User: What is the target, and where does the binder sit?

Expert: The target is bacterial uL10, a protein of the large ribosomal subunit. The site is a largely hydrophobic stretch of helices, loops and strands, with charged residues along its edge.

User: These are the sequences, and all substitutions are in the 87-residue helical minibinder.

Target: MALSKNQKKEVLEKVAGVADTAKSVVFVNFHGLTVANSTELRRQLRSSGVQYTVAKKTLTKKAFSEKGFEGTMPELLGELAIASSEDLIAPAREVRNFEKKFEGKLSILGGVFDGKFMSKAEMTEIAMIPSEHTLRGMFVNLINSPIQRFVIALDQISKTKNS

Starting binder: SDEEEEKKELMMPMLRVMLMAIDAAKLKVVREARRRGDEELIRELEERYRSLEERYEEMKRNGASLEELDEFAEELREFHRELKRML

Structure prediction before any mutation:
Amino acid sequence: MALSKNQKKEVLEKVAGVADTAKSVVFVNFHGLTVANSTELRRQLRSSGVQYTVAKKTLTKKAFSEKGFEGTMPELLGELAIASSEDLIAPAREVRNFEKKFEGKLSILGGVFDGKFMSKAEMTEIAMIPSEHTLRGMFVNLINSPIQRFVIALDQISKTKNS
Amino acid sequence: SDEEEEKKELMMPMLRVMLMAIDAAKLKVVREARRRGDEELIRELEERYRSLEERYEEMKRNGASLEELDEFAEELREFHRELKRML
Repeated sequence: MALSKNQKKEVLEKVAGVADTAKSVVFVNFHGLTVANSTELRRQLRSSGVQYTVAKKTLTKKAFSEKGFEGTMPELLGELAIASSEDLIAPAREVRNFEKKFEGKLSILGGVFDGKFMSKAEMTEIAMIPSEHTLRGMFVNLINSPIQRFVIALDQISKTKNS
Repeated sequence: SDEEEEKKELMMPMLRVMLMAIDAAKLKVVREARRRGDEELIRELEERYRSLEERYEEMKRNGASLEELDEFAEELREFHRELKRML
């Protein structure tokens, strides 16, 4: 069903806002995903602070190409959604979990990480990083460890990016 | 030990992501340096990044001690901090 002119304008503004404010973005192809599975995905992403926005490939390409990101925009395929957050890791981690769960019905196309376009392979590597909560559970004495220093560095990037 | 190997396996992806963050910051600095014609800075930053990337790949292939990985992480953090000061 085609969107009205006002609805297209609202979607473009939302996508442009994501491109302006998000520290991490994952481009997602959700072709073939059922309504029930989409509902589950959206709920989990929301609980993790990850925004999920469905948008046309042409609108997304326009909005993101105008932001001056480094690197090359990945190829946008299928039916496109955009997972985004101020958290540098959460969109990649959460979408990857569902990519595995939904086997072929949801796929990472690439994204944006700290101002640079990333390939599918690069976003998948970013997704391998466990949450801070999980990291603490894996290693009881992580204070002053290289892992803890990594978490601190990522948090500092997130806080100072807009200054 | 099993704990030591588990830490190494977790650290390698984390170091890769740190390199990705450095690359992103470096590209921003290089873009501004290019606008003003500072080719010496560009060459220096790109060479430093390439050197770190090669060391990462060598450690990935040949393995490294936890101490070597920790020292490398500190070098990456310092380079990232240097790049951020230039922005």

Expert: The structures and binding effects are model predictions, so experiments might show something different. Each variant is compared with the parent, the best design so far.

User: What do arginine 16 to alanine and alanine 24 to glutamine do?

Expert: They are predicted to destabilize the complex severely, leaving no reliable pose. Alanine cannot keep Arg16's salt bridge to target Glu125, and glutamine may crowd target Lys116, which Ala24 touches. Either could be responsible.

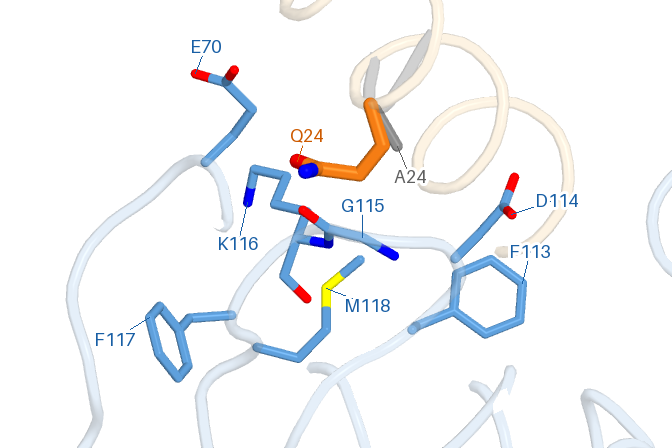
Alanine 24 to glutamine, overlaid on the parent's pose near target Asp114 and Lys116, with the old side chain gray, the new one orange and target residues blue. In every panel, a dashed line is a polar contact in that particular model; only those that persist from model to model count as bonds in the text.

User: How about glutamate 6 to phenylalanine, methionine 11 to phenylalanine, methionine 18 to glutamine and leucine 27 to lysine?

Expert: Predicted binding is sharply reduced, and the binder's placement becomes uncertain. In the parent, Met11 touches target Pro146 and Met18 touches target Phe150. Glutamine may suit that aromatic ring poorly, while Lys27 would bring a like charge beside target Lys116.

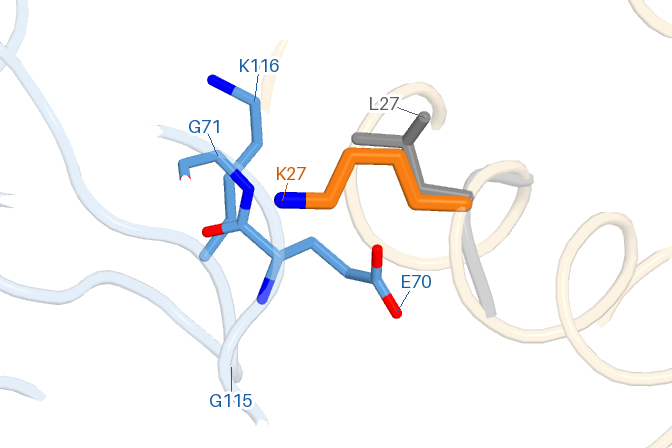
Leucine 27 to lysine, overlaid on the parent's pose beside target Glu70 and Lys116.

User: And leucine 10 to isoleucine, methionine 18 to arginine, methionine 20 to glutamine and lysine 84 to glutamate?

Expert: The set is predicted to be strongly deleterious, with no dependable pose. Met18 against target Phe150 and Met20 against target Ile126 both give way to polar side chains, which could be costly to bury.

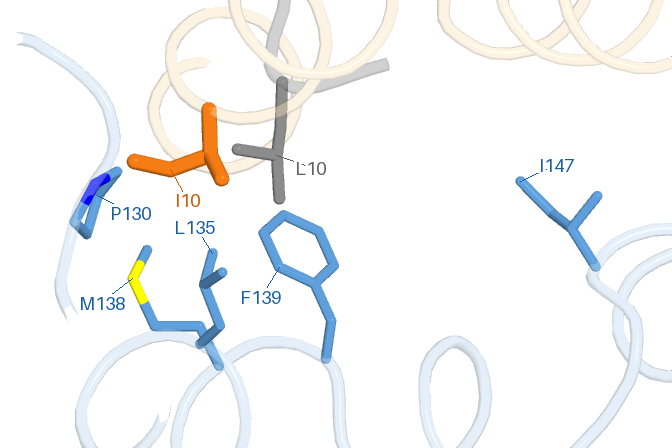
Leucine 10 to isoleucine, among target Pro130, Phe139 and Ile147.

User: What about methionine 14 to leucine, methionine 20 to leucine, leucine 27 to tyrosine and lysine 28 to valine?

Expert: The modelled interface deteriorates so far that no pose is trustworthy. Leucine may not reproduce Met14's fit against target Ile129, Ile147 and Phe150, and valine cannot make Lys28's hydrogen bond to the backbone of target Asp114.

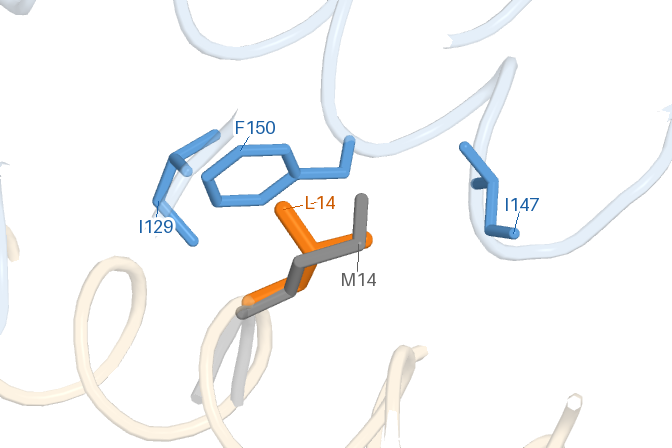
Methionine 14 to leucine, overlaid on the parent's pose near target Ile129, Ile147 and Phe150.

User: Suppose we change valine 17 to leucine, leucine 27 to phenylalanine and lysine 28 to glutamate?

Expert: Predicted binding is greatly reduced, without a settled pose. Val17 nestles among target Phe113, Ile126, Ile129 and Phe150, where leucine may be too large. Glu28 would also put a negative charge near target Asp114.

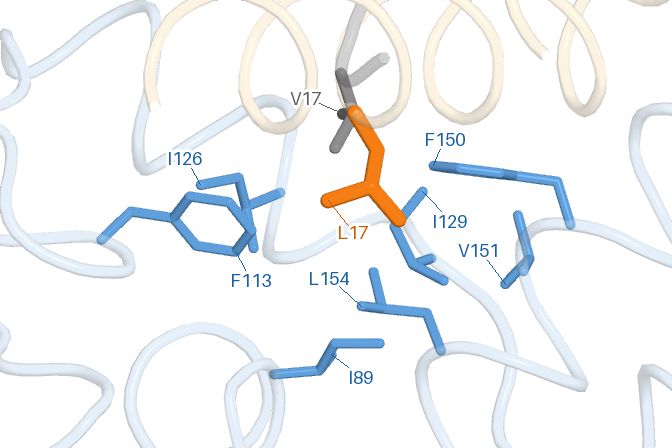
Valine 17 to leucine, surrounded by target Phe113, Ile126, Ile129 and Phe150.

User: What happens with methionine 14 to serine and lysine 28 to proline?

Expert: This pair is predicted to destabilize the complex heavily, and no credible pose emerges. Serine is probably too small and polar for Met14's hydrophobic pocket. Proline removes Lys28's hydrogen bond and may distort the first helix.

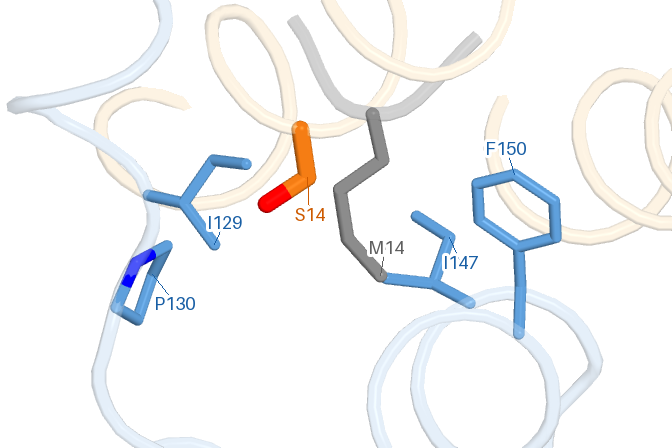
Methionine 14 to serine, facing target Ile129, Ile147 and Phe150.

User: And glutamate 6 to arginine with proline 13 to lysine?

Expert: The modelled interface improves, and this variant becomes the parent. Lys13 rests on target Met128 as proline did, Arg6 has no lasting contact, and binder Asp23 loses its salt bridge to target Lys116. These contacts don't explain the gain, though removing a proline may steady the helix.

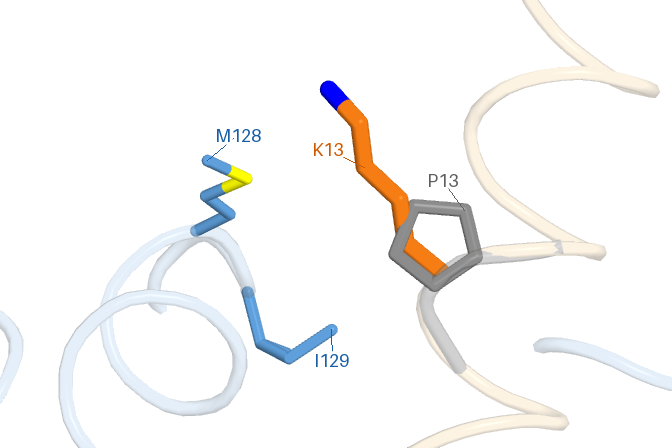
Proline 13 to lysine, next to target Met128 and Ile129.

User: What about methionine 11 to isoleucine, methionine 14 to tryptophan and histidine 80 to phenylalanine?

Expert: They are predicted to be highly deleterious. Ile11 trades target Pro146 for Phe139, and Phe80 loses histidine's contact with target Ile157. Trp14 keeps target Ile129 and Leu135 but loses Ile147 and Phe150, suggesting that its rigid ring fits poorly.

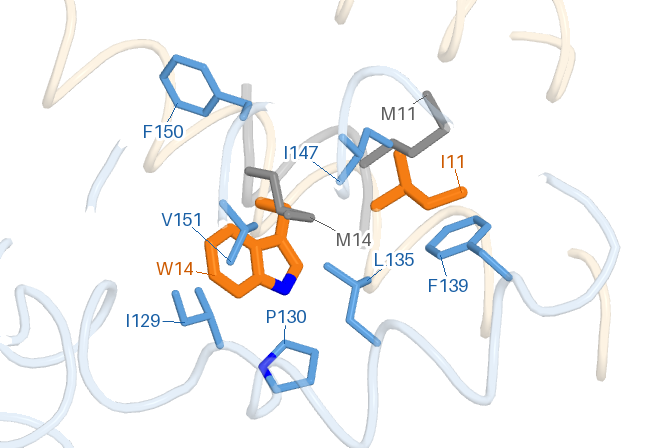
Methionine 14 to tryptophan and methionine 11 to isoleucine, near target Ile129, Phe139, Ile147 and Phe150.

User: How do leucine 10 to isoleucine and histidine 80 to tyrosine fare?

Expert: Predicted binding is reduced. Ile10 keeps target Pro130 and Met138 but loses Phe139, perhaps because it branches closer to the backbone. Tyr80 leaves target Ile157 for Phe150, Leu154 and a hydrogen bond to Asp114, yet the pair still falls short.

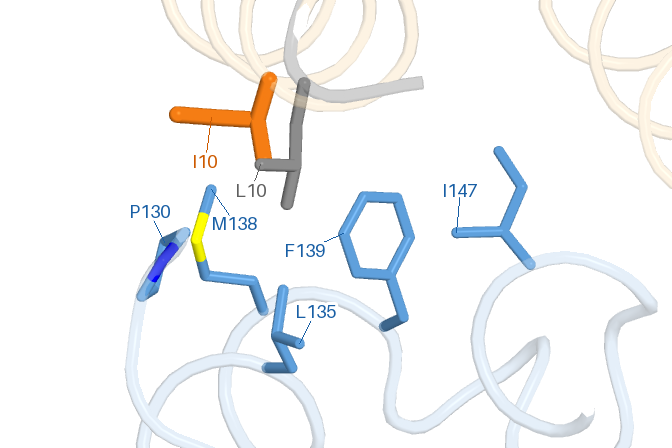
Leucine 10 to isoleucine, beside target Pro130, Met138 and Phe139.

User: Take methionine 18 to alanine, alanine 21 to arginine, alanine 24 to methionine and histidine 80 to tryptophan.

Expert: The modelled interface deteriorates drastically, leaving the pose unresolved. Ala21 lies against target Phe113, where arginine may not fit, and Met24 and Trp80 add further bulk. Ala18 probably cannot cover target Phe150 as methionine does.

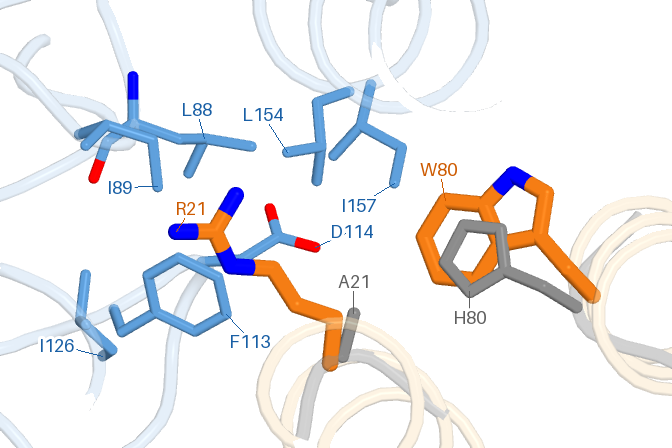
Alanine 21 to arginine and histidine 80 to tryptophan, overlaid on the parent's pose near target Phe113 and Ile157.

User: What of glutamate 3 to alanine, leucine 10 to methionine, arginine 77 to leucine and lysine 84 to arginine?

Expert: Together they are predicted to stabilize the complex, and all are carried forward. Flexible Met10 keeps leucine's contacts and adds target Leu135. Leu77 shifts from target Ala153 to Arg149, possibly easing repulsion by removing a positive charge. Arg84 retains the salt bridge to target Asp114 and adds Ile157, while position 3 stays clear of the target. Binder Asp23 and Glu74 also gain salt bridges to target Lys116 and Arg149, respectively. No single substitution can take the credit.

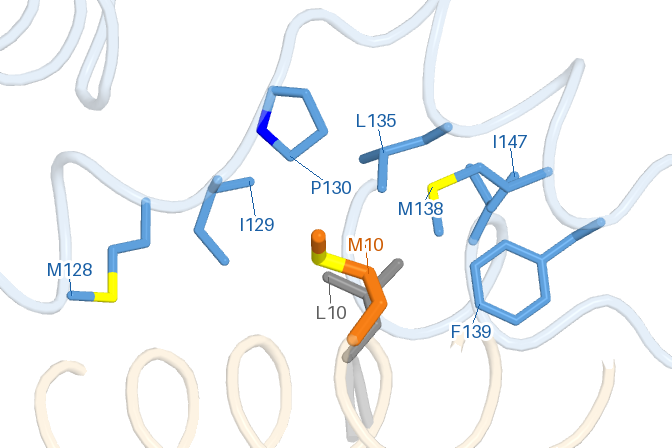
Leucine 10 to methionine, among target Pro130, Leu135, Met138 and Phe139.

User: And lysine 28 to arginine, leucine 66 to methionine and histidine 80 to tyrosine?

Expert: This combination is predicted to be deleterious. Arg28 keeps the salt bridge to target Asp114 but loses lysine's packing and backbone hydrogen bond there, which may outweigh Tyr80's added contacts with target Phe150 and Leu154. Position 66 makes no lasting contact either way.

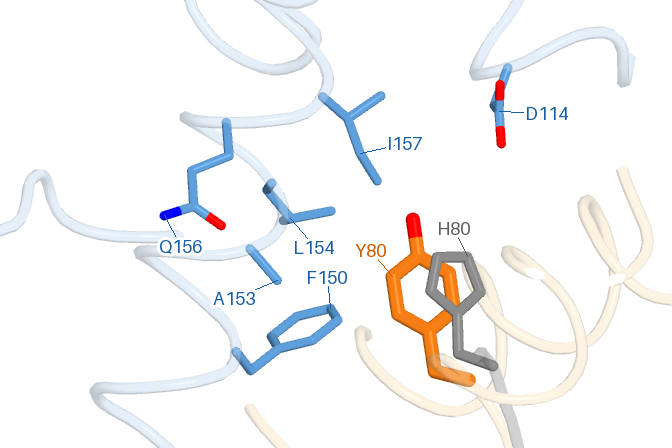
Histidine 80 to tyrosine, near target Phe150, Leu154 and Ile157.

User: What if lysine 28 to arginine comes with arginine 81 to phenylalanine?

Expert: Predicted binding is reduced. Phe81 gains a contact with target Ala153, but binder Met20 loses target Ile126, and Arg28 again misses the backbone of target Asp114. That repeated loss suggests lysine fits better, though the substitution is never tested alone.

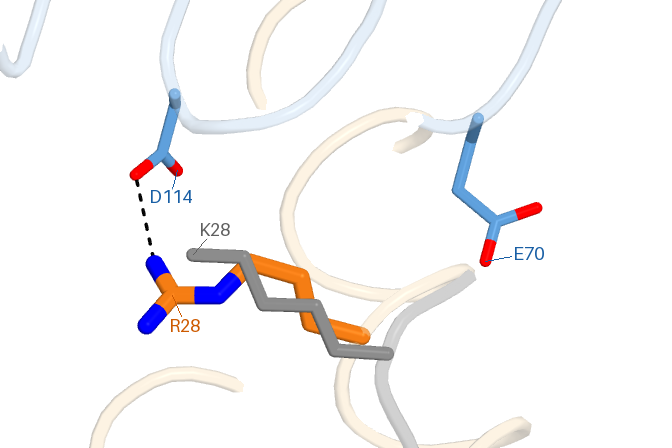
Lysine 28 to arginine, beside target Glu70 and Asp114.

User: How about alanine 3 to glutamate, leucine 66 to methionine and alanine 73 to serine?

Expert: They are predicted to be beneficial, giving a new parent. The restored Glu3 now touches target Val140 and hydrogen-bonds to its backbone. Ser73 reaches target Pro146 and Phe150, which alanine did not, while Met66 stays off the interface. Binder Arg6 gains a hydrogen bond to the backbone of target Met138, and binder Met10 adds target Ile147. Both helices may be sitting more snugly.

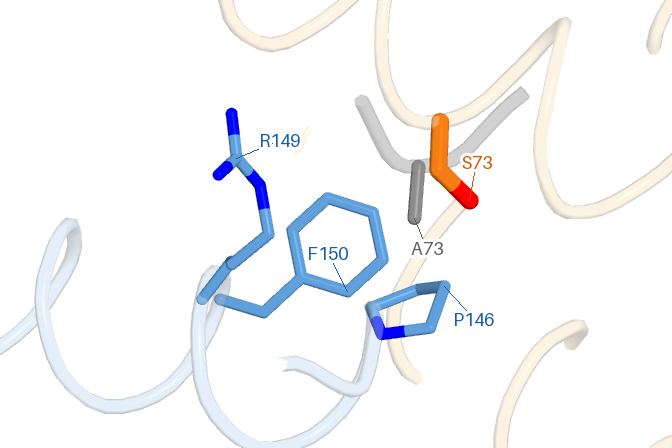
Alanine 73 to serine, near target Pro146, Arg149 and Phe150.

User: What do methionine 14 to isoleucine and methionine 20 to leucine do?

Expert: The modelled interface deteriorates. Ile14 loses target Leu135, and Leu20 gives up target Phe113 and Glu125 while gaining Met118. Binder Glu3 and Arg6 also lose their hydrogen bonds. The branched side chains may lack methionine's reach.

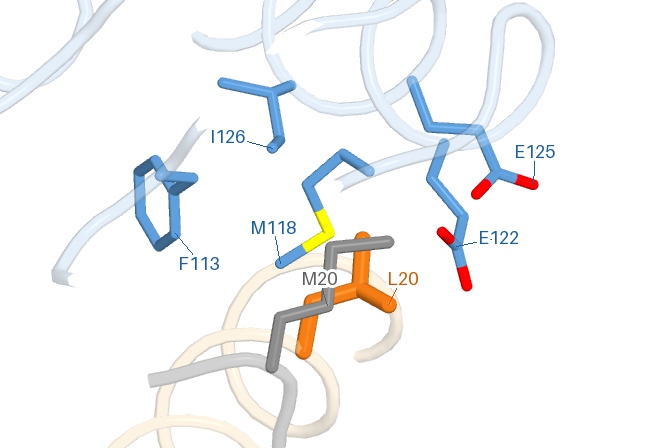
Methionine 20 to leucine, among target Phe113, Met118, Glu122, Glu125 and Ile126.

User: And lysine 7 to valine with leucine 77 to isoleucine?

Expert: These are predicted to destabilize the complex. Val7 still touches target Phe139, and Ile77 keeps target Arg149 and Phe150 while adding Ala153. The losses lie elsewhere, at binder Glu3, Met10 and Met18. Both new residues favor helices less, so a subtle shift is plausible.

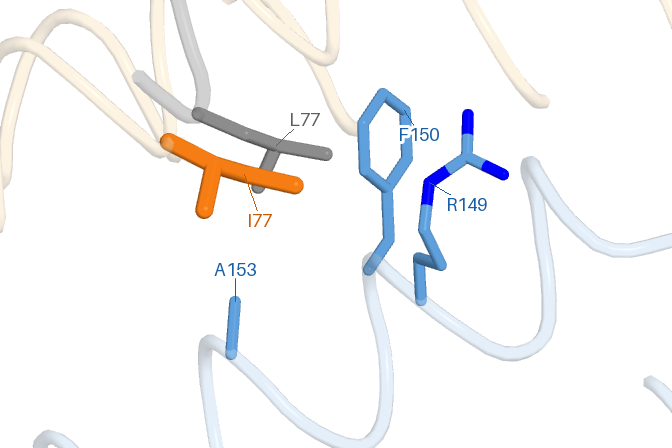
Leucine 77 to isoleucine, beside target Arg149, Phe150 and Ala153.

User: What about methionine 20 to phenylalanine and leucine 77 to histidine?

Expert: Predicted binding is essentially unchanged, so the parent stays. Phe20 keeps methionine's contacts and adds target Met118, while His77 trades target Phe150 for Ile152. Binder Ser73 gains a hydrogen bond to target Arg149, but binder Glu3 and Arg6 lose theirs, so gains and losses may cancel.

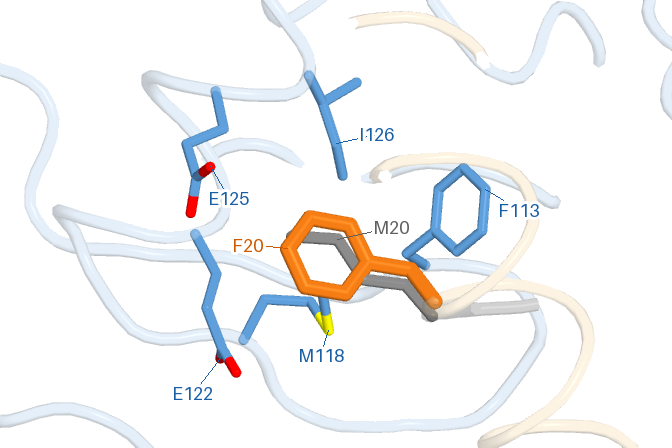
Methionine 20 to phenylalanine, among target Phe113, Met118, Glu122, Glu125 and Ile126.

User: Which design is best overall?

Expert: It is the parent that introduced Ser73. Its interface is confidently modelled, and predicted binding is greatly improved over the start.

Final binder: SDEEERKKEMMMKMLRVMLMAIDAAKLKVVREARRRGDEELIRELEERYRSLEERYEEMKRNGASMEELDEFSEELLEFHRELRRML

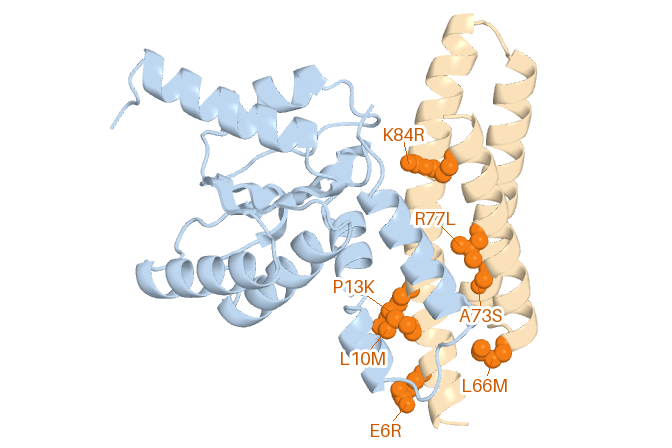
The whole final complex, with the target pale blue, the binder pale orange and side chains that differ from the start as orange spheres.

User: What does this target want from a binder?

Expert: The predictions favor a hydrophobic face on the binder's first helix. Flexible Met10, Met11, Met14 and Met18 cover the target patch around Leu135, Phe139, Ile147 and Phe150. Compact Val17 and Ala21 meet target Phe113, and position 20 takes methionine or possibly phenylalanine.

Polar residues appear to secure the edges. Binder Arg16, Asp23, Lys28 and Arg31 pair with target Glu125, Lys116, Asp114 and Glu70, respectively, while binder Glu3 and Arg6 hydrogen-bond to the target's backbone. On the third helix, the predictions favor small Ser73, acidic Glu74 and uncharged Leu77 around target Arg149 and Phe150, with binder His80 against target Ile157.

They disfavor variants that put polar residues on the hydrophobic face, add bulk at 17, 21 or 24, or replace binder Met14, Lys28 or His80. Every variant combines substitutions, so these preferences for individual positions remain inferences.